A nanobody against a DUF503 protein

The target was a DUF503 domain-containing protein from a Syntrophomonadaceae bacterium: MLILYGTIEIFMPYSNSLKAKRKIVNSLVDRLRKRVNLSISEVDYHDLWQRSLIGFAIVNSNQKELEKYVTYINDTLFNYFSDIEITAFDYDIISIENN

The starting nanobody was: QVQLVETGGGLVQAGGSLRLSCVASGGSFSIQQMGWFRQAPGKERDFVAGIRWSGGSTYYQDSVKGRFTISRDNAKNTVYLQMNSLKPEDTAVYYCKAFGKYTDPSNPVFQVWGRGTLVTVSS

Structure prediction before any mutation:
């Protein structure tokens, strides 16, 4: 069993309230969920107007499929969210064996 | 394989100016975004400014807005940071960061840091 997990850190220069931030973060999360069956949520900086850390995880049996999801997430961030700064995109793929 | 090299750091008096450069090289790749971060002694590394390679949208930390300008030269895989009206609190090591994609399909995405360049602003 393979798990892709990671974080996306963003800076939102035009966000001027927690409400404005939630709208941006929800838009990013919702776009990723439409195309990928992943667990995803904001995991830190909940009280900051211009900063968010977003955590995600995907389970699969195929490493090449998880690598395609990494590329898809990356391209989504840089093609559809040009009004925010991606400050980090960190991930890893781990193997968990039950035998 | 992709390496970032920063230049242009140094000692400058308050109110002065510096121009930082960062060149990405090594192998076959395309850049999606580059930016500048800084780390003062005893502090975490903080975002300063960023630029999207496609379209050229720019982003600034509030504390540098109006004083710093980020720009790029796509042909040279180079990002610049023009720093004007420098203050002692701008003293830090400035790091370049890049996001991009290799043309080799086995490792399609990257993010890399430069080694940093020291900026010292004296009062």
């Amino acid at each position: 069993m393979l798990i892709l997990y990671g974080t996306i850190e963003i800076f939102m220069p035009y966000s001027n309230s927690l409400k404005a931030k939630r709208k941006i973060v929800n838009s990013l999360v919702d776009r990723l969920r439409k195309r990928v069956n992943l667990s995803i949520s904001e995991v830190d900086y909940h009280d900051l107007w211009q900063r968010s850390l977003i955590g995600f995880a995907i389970v699969n049996s195929n490493q090449k499929e998880l690598e395609k999801y990494v590329t898809y997430i990356n391209d989504t961030l840089f093609n559809y969210f040009s009004d925010i700064e991606i400050t980090a995109f960190d991930y890893d793929i781990i193997s968990i064996e039950n035998n | 394989q992709v390496q970032l090299v920063e230049t242009g750091g140094g000692l400058v008096q308050a109110g002065g100016s510096l121009r930082l450069s960062c060149v990405a090289s090594g192998g076959s790749f395309s850049i999606q975004q580059m930016g500048w971060f800084r780390q003062a002694p005893g502090k975490e590394r903080d975002f300063v400014a960023g630029i999207r390679w496609s379209g050229g949208s720019t982003y600034y930390q509030d504390s540098v807005k109006g004083r710093f300008t980020i720009s790029r030269d796509n042909a040279k895989n180079t990002v610049y940071l023009q720093m004007n009206s420098l203050k002692p609190e701008d003293t830090a090591v400035y790091y370049c960061k890049a996001f991009g994609k290799y043309t080799d399909p086995s490792n399609p995405v990257f993010q890399v840091w430069g080694r940093g360049t020291l900026v010292t602003v004296s009062s």

The site comprised a target helix carrying Asn74, Asp75 and Phe78, a loop around Ser82, and the strand from Glu85 to Tyr91, with Phe11 and Pro13 alongside. The nanobody met the helix mainly through CDR1 and CDR3, the loop through CDR2, and the strand through all three and its framework. Residues are numbered sequentially along each chain, without an antibody numbering scheme. None of these binders was made or assayed, so all structures and binding effects are predictions. Each mutant was built on, and compared with, the best design up to that point, called the baseline.

1. Computationally, the binder carrying Phe99→Trp bound less well than the baseline. In CDR3, Phe99 had rested against the target's Phe78, Ile86, Thr87 and Ala88, bridging helix and strand. Tryptophan kept only Phe78, and elsewhere the binder's Tyr59 lost its packing against Ser82 and its Gln111 a hydrogen bond to Asp90. The larger ring probably could not settle into the same space.

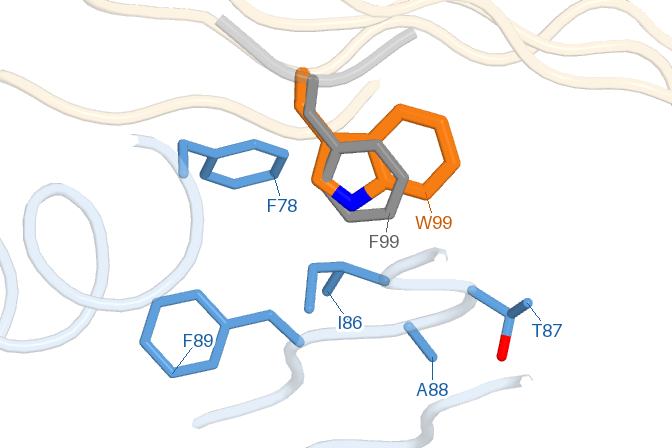
Phe99→Trp near target Phe78 and Ile86 to Phe89, with the old side chain gray, the new one orange and target residues blue. Each close-up shows one of several predicted models, with close polar atoms joined by dashes; the text goes by what most predictions agree on, which may be fewer bonds.

2. The pair Phe99→Leu and Lys101→Tyr was flagged for a possible large loss of affinity. The mutant could not be placed reliably on the target. It gave up both the aromatic ring at 99 and the salt bridge from CDR3's Lys101 to the target's Asp75, and either loss could have been responsible.

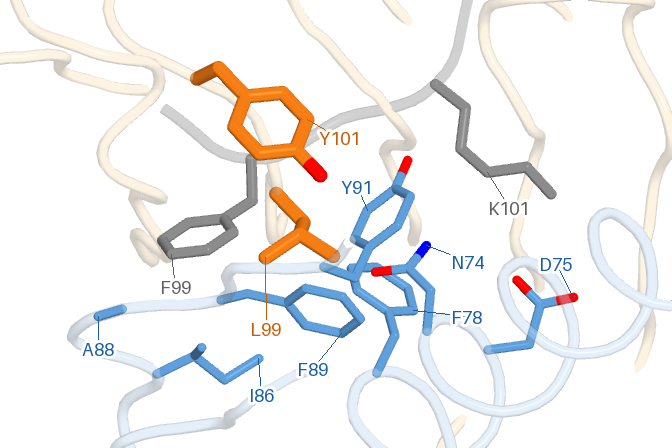
Phe99→Leu and Lys101→Tyr, with target Asn74, Asp75, Phe78, Ile86 and Ala88.

3. Following Val109→Pro, the complex was predicted to be more stable, and this mutant became the baseline. Valine, in CDR3, had touched the target's Asn74 and Tyr91. Proline kept only Asn74, and the binder's Gln111 lost its hydrogen bond to Asp90. The contacts do not explain the gain, though proline restricts the backbone and may have held the loop in a suitable shape.

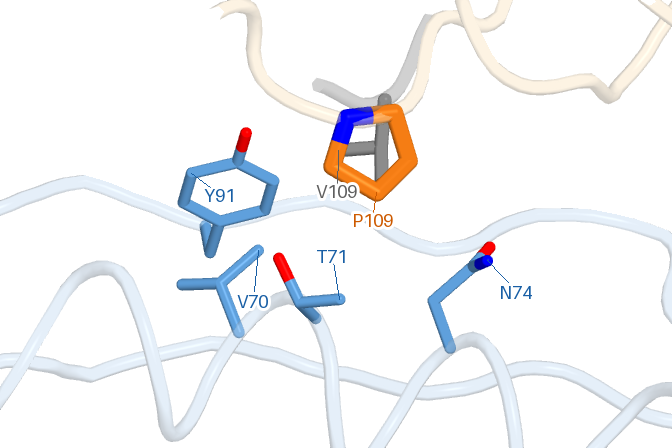
Val109→Pro beside target Val70, Thr71, Asn74 and Tyr91.

4. With Gln32→Asn, the binder may well bind far less avidly, according to the prediction. Gln32 in CDR1 had hydrogen-bonded to the target's Asn74 while lying against Phe78, and the mutant had no dependable placement. Asparagine offers the same amide on a chain one carbon shorter, so reach appeared to matter.

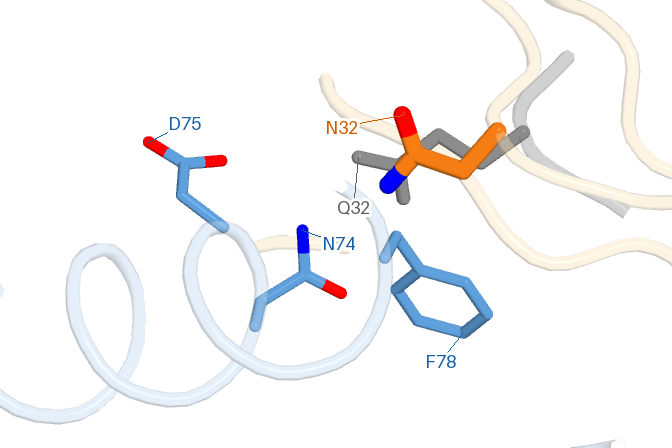
Gln32→Asn with target Asn74, Asp75 and Phe78.

5. The binder carrying Ile51→Met was computed to bind comparably to the baseline, and the mutation was set aside. Both side chains at this CDR2 position only grazed the target's Glu85. Exchanging one hydrophobic residue for another so far from the main contacts presumably left the interface much as it was.

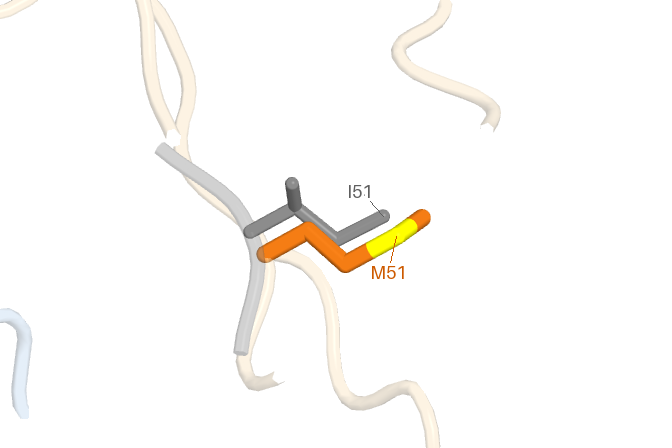
Ile51→Met, with no target residue near enough to be drawn.

6. Tyr59→Asp raised a flag for a possible steep drop in affinity. Tyr59 in CDR2 had covered the target's Pro13, Asp83, Ile84 and Glu85 and hydrogen-bonded to the backbone of Ser82. No credible complex emerged with aspartate, which removed a broad nonpolar surface and would have put a negative charge near acidic target residues.

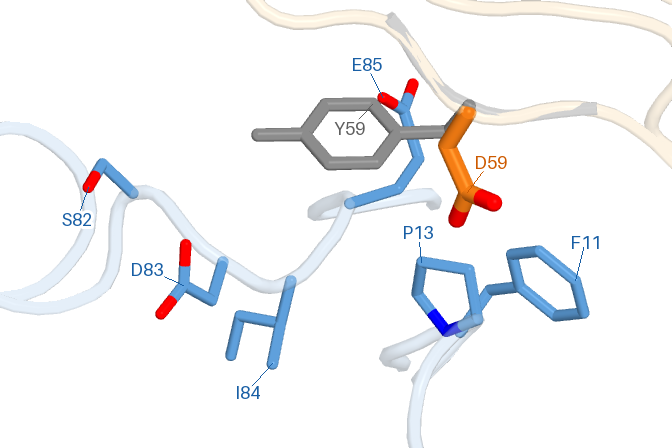
Tyr59→Asp laid onto the earlier design's pose, with target Phe11, Pro13 and Ser82 to Glu85.

7. After Tyr59→Gln together with Phe99→Leu, the modelled complex was much less stable. Its geometry was too uncertain for contacts to be read. Glutamine is uncharged but polar, and may have covered the target's Pro13 and Ile84 poorly. However, the ring against Phe78 was removed at the same time, so the effect could not be assigned to either mutation.

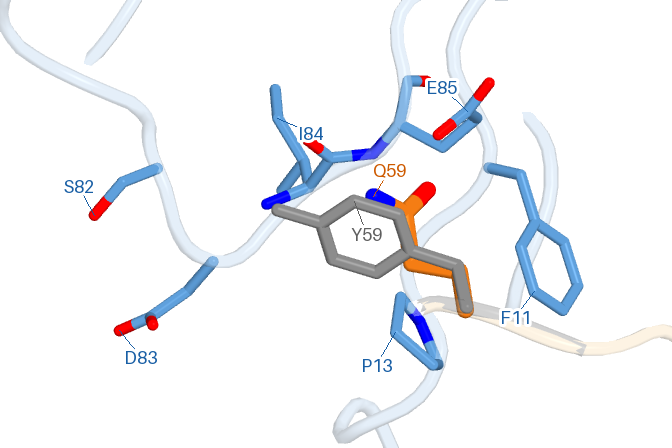
Tyr59→Gln laid onto the earlier design's pose, with target Phe11, Pro13 and Ser82 to Glu85.

8. With Gln33→Trp and Gln111→Trp, the binder was expected to hold the target far more weakly. No convincing arrangement was found. Gln33 in CDR1 had hydrogen-bonded to the target's Glu85 and the backbone of Ile86, and Gln111 in CDR3 to the backbone of Phe89. Bulky indoles would struggle to reproduce those amide bonds along the strand, although neither was tried separately.

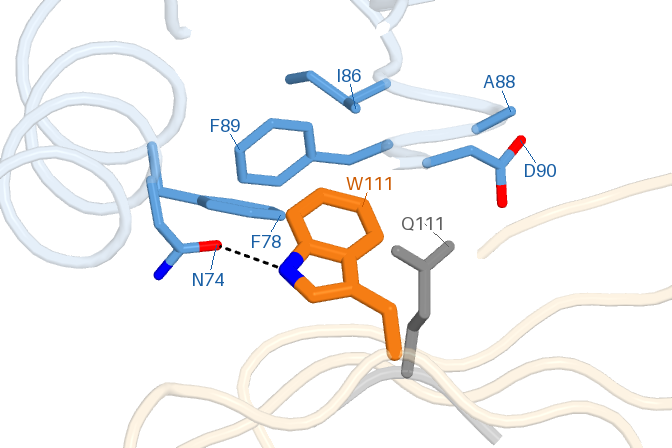
Gln111→Trp with target Asn74, Phe78, Ile86, Ala88, Phe89 and Asp90.

9. In the calculation, the binder carrying Tyr59→Glu bound much less favorably than the baseline. As with aspartate, there was no trustworthy model of the complex. The extra carbon did not help, which suggested that a carboxylate was ill suited to the patch formed by the target's Pro13 and Ile84 and flanked by Asp83 and Glu85.

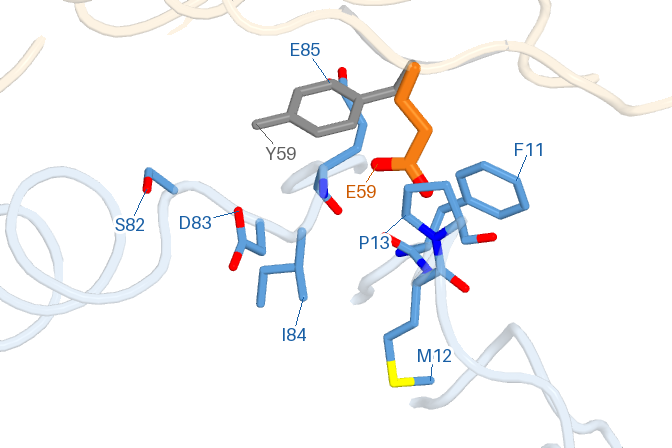
Tyr59→Glu laid onto the earlier design's pose, with target Phe11 to Pro13 and Ser82 to Glu85.

10. Pro109→Thr was flagged as a possible loss of affinity. Threonine stayed against the target's Asn74 and added a hydrogen bond to Tyr91, while the binder's Gln33 lost its packing against Glu85. The new bond evidently did not make up for what was given away, perhaps proline's restraint on CDR3.

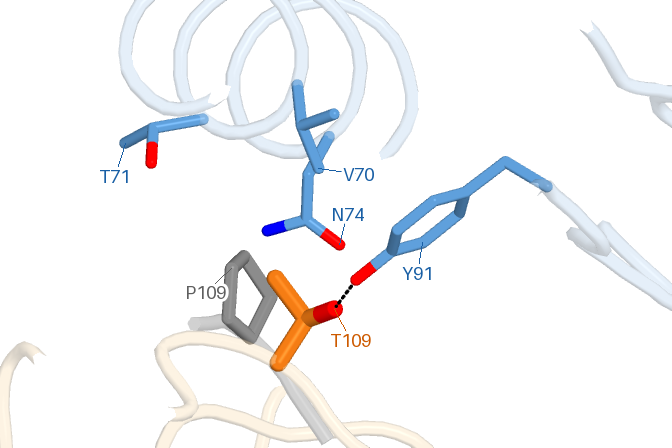
Pro109→Thr beside target Val70, Thr71, Asn74 and Tyr91.

11. Following Gln32→Met, the predicted stability of the complex fell sharply. The binder's position on the target was left unresolved. Methionine has roughly glutamine's length and could in principle lie against the target's Phe78, but it has no amide to offer Asn74. Taken with the asparagine mutant, this implied that the position needed both the length and the polar tip.

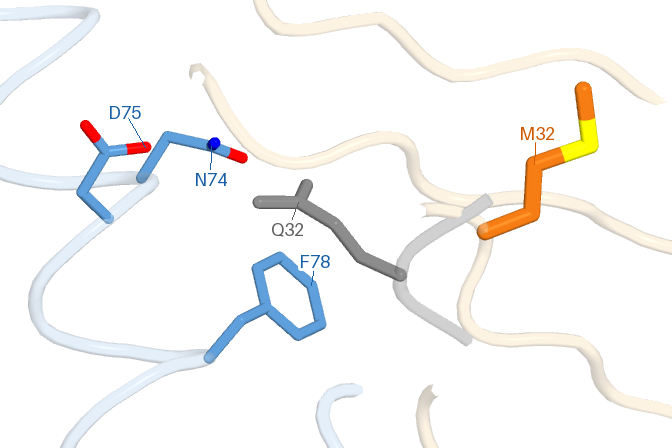
Gln32→Met laid onto the earlier design's pose, with target Asn74, Asp75 and Phe78.

12. With Ile51→Met and Gly55→Ser, the binder may well bind more avidly, and on that prediction both mutations entered the baseline. In CDR2, Met51 still only brushed the target's Glu85, and Ser55 lightly touched Ser82, where glycine had made no consistent contact. The framework's Phe47 lost its contact with target Thr87. Since Met51 alone had changed little, the gain probably came from Ser55 or the combination. Such faint contacts hardly explain it, but replacing a flexible glycine may have steadied the loop.

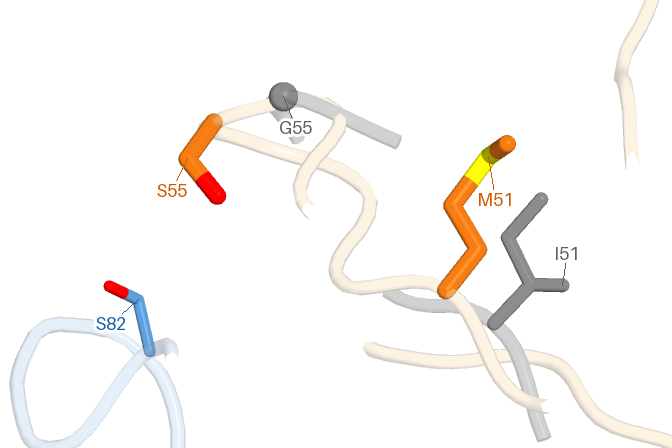
Ile51→Met and Gly55→Ser, with target Ser82.

13. Computationally, the Phe99→Tyr mutant bound far less well than the baseline. The ring still met the target's Phe78 and Ile86, but its packing against Thr87 and Ala88 gave way to hydrogen bonds with their backbone. The binder's Phe47 regained Thr87, while its Thr58 lost a backbone hydrogen bond to Tyr14. Fitting in the hydroxyl, and stripping it of water, may have cost more than the new bonds returned.

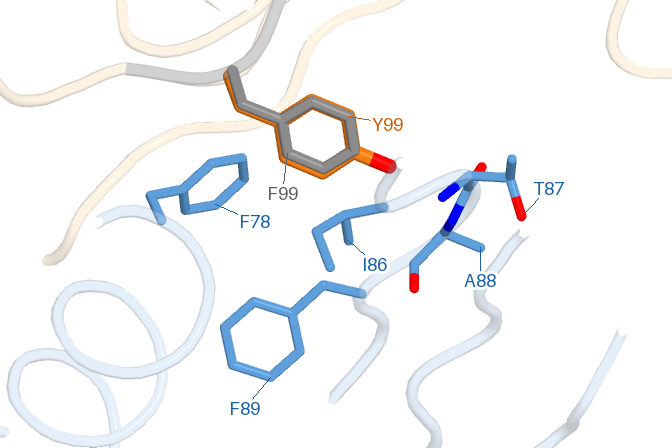
Phe99→Tyr with target Phe78 and Ile86 to Phe89.

14. The flag on Pro109→Arg was for a possible severe loss of affinity. In this baseline, proline sat against Val70 and Asn74 of the target helix, and with arginine no well-defined complex was obtained. A long, charged side chain probably crowded a spot that had suited compact residues, besides freeing the loop's backbone.

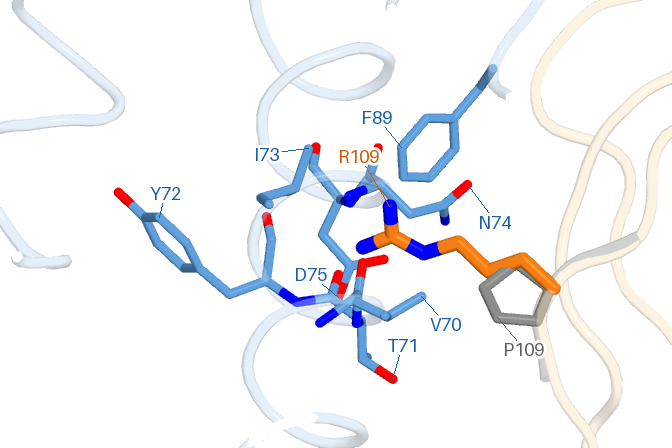
Pro109→Arg laid onto the earlier design's pose, with target Val70 to Asp75 and Phe89.

15. After Phe99→Asn, the complex was computed to be far less stable. The binder adopted a different orientation, in which asparagine touched the target's Phe78 and hydrogen-bonded to its backbone, with nothing left of the contacts to Ile86, Thr87 and Ala88. A small polar residue apparently could not fill the space between helix and strand.

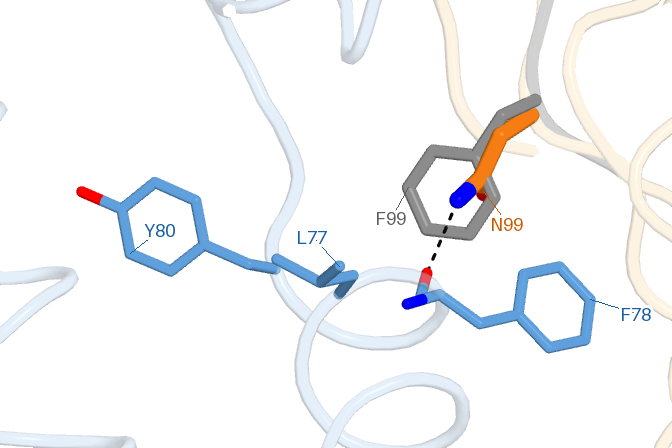
Phe99→Asn, with the old binder laid onto the new pose, beside target Leu77, Phe78 and Tyr80.

16. With Lys97→Tyr, the binder was predicted to bind much less tightly. Lys97, at the base of CDR3, had donated a hydrogen bond to the backbone of the target's Thr87, whereas tyrosine bonded to Glu85. A flexible amine seemed better able than a rigid phenol to reach the strand's backbone, and its positive charge may also have suited this acidic surface.

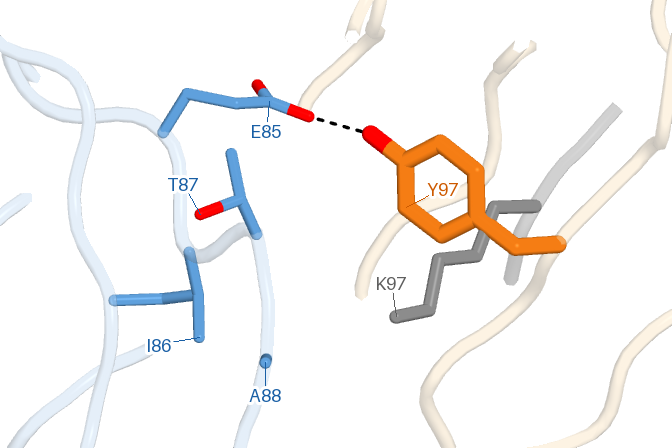
Lys97→Tyr with target Glu85 to Ala88.

17. The binder carrying Arg52→Thr and Gln111→Pro compared very unfavorably with the baseline in predicted binding. Arg52 in CDR2 had lain against the target's Phe78 and Ser82 and hydrogen-bonded to the backbone of Leu77, Tyr80, Phe81 and Ile84, where the helix runs into the loop. Threonine reached only Ser82. Pro111 lost the bond to the backbone of Phe89 and scarcely met that residue. New contacts from the binder's Gln33 to Ile84 and Phe37 to Glu85 did not compensate. Losing the arginine's network looked costly, but the two mutations were not separated.

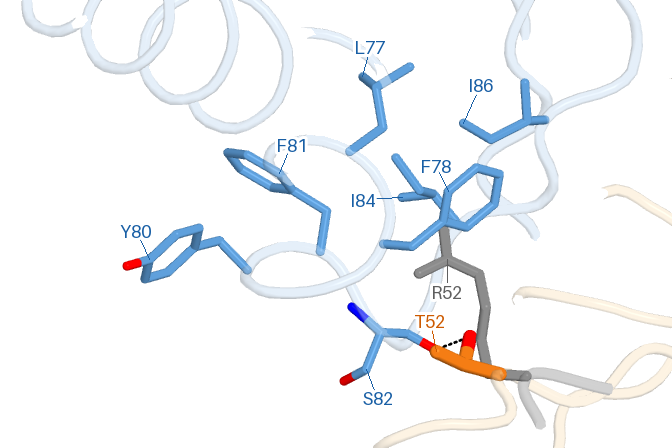
Arg52→Thr with target Leu77, Phe78, Tyr80, Phe81, Ser82 and Ile84.

18. Tyr59→Leu was flagged for a possible gain in affinity and became the baseline. Leucine gave up the contacts with the target's Ser82, including the hydrogen bond, but kept Pro13, Asp83, Ile84 and Glu85 and added Tyr14. The binder's Gln32 also gained a hydrogen bond to Asp75. Set beside the acidic replacements, this suggested that nonpolar coverage mattered more here than tyrosine's ring or hydroxyl.

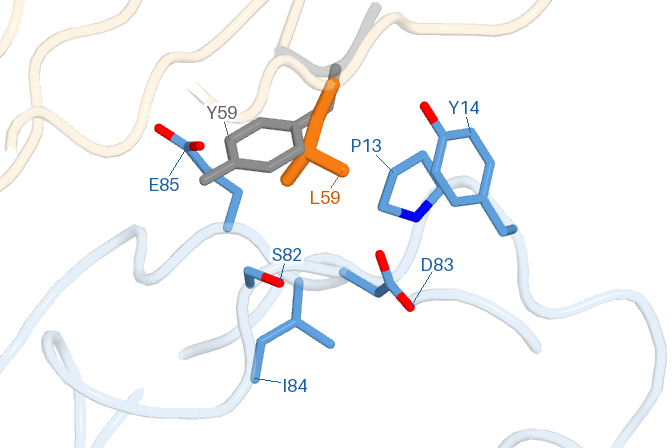
Tyr59→Leu with target Pro13, Tyr14 and Ser82 to Glu85.

The best design carried Ile51→Met, Gly55→Ser, Tyr59→Leu and Val109→Pro. It was predicted to bind far better than the starting nanobody, with a confidently modelled interface. Its sequence was: QVQLVETGGGLVQAGGSLRLSCVASGGSFSIQQMGWFRQAPGKERDFVAGMRWSSGSTLYQDSVKGRFTISRDNAKNTVYLQMNSLKPEDTAVYYCKAFGKYTDPSNPPFQVWGRGTLVTVSS

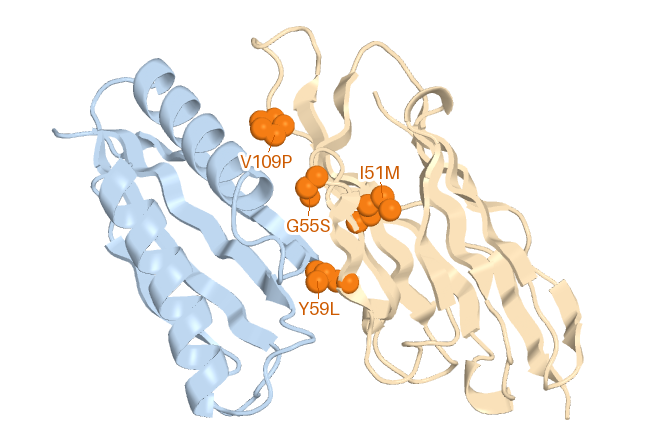
The whole final complex, with the target pale blue, the binder pale orange and side chains that differ from the start as orange spheres.

For this target, the predictions favored a binder that surrounds Phe78 and hydrogen-bonds to the exposed backbone nearby. Binder position 99 was best served by phenylalanine between helix and strand, position 32 by glutamine reaching the target's Asn74 and Asp75, and position 97 by lysine at the backbone of Thr87. The binder's Arg52 gripped the end of the helix, Gln33 and Gln111 bonded along the strand, and Lys101 paired with Asp75. These looked worth keeping, though they were only mutated in pairs. The framework's Phe37, Phe47 and Glu44, the last paired with target Arg51, also contributed contacts but were never varied.

Around that core, the predictions favored leucine at 59 over the target's Pro13 and Ile84, proline at 109 against the helix, and serine at 55 alongside methionine at 51. They argued against acidic residues at 59, larger or more polar residues at 99, a shorter or nonpolar side chain at 32, tyrosine at 97 and arginine at 109. A new hydrogen bond was a poor guide by itself, since Thr109 and Tyr99 both added such bonding and still lowered predicted affinity.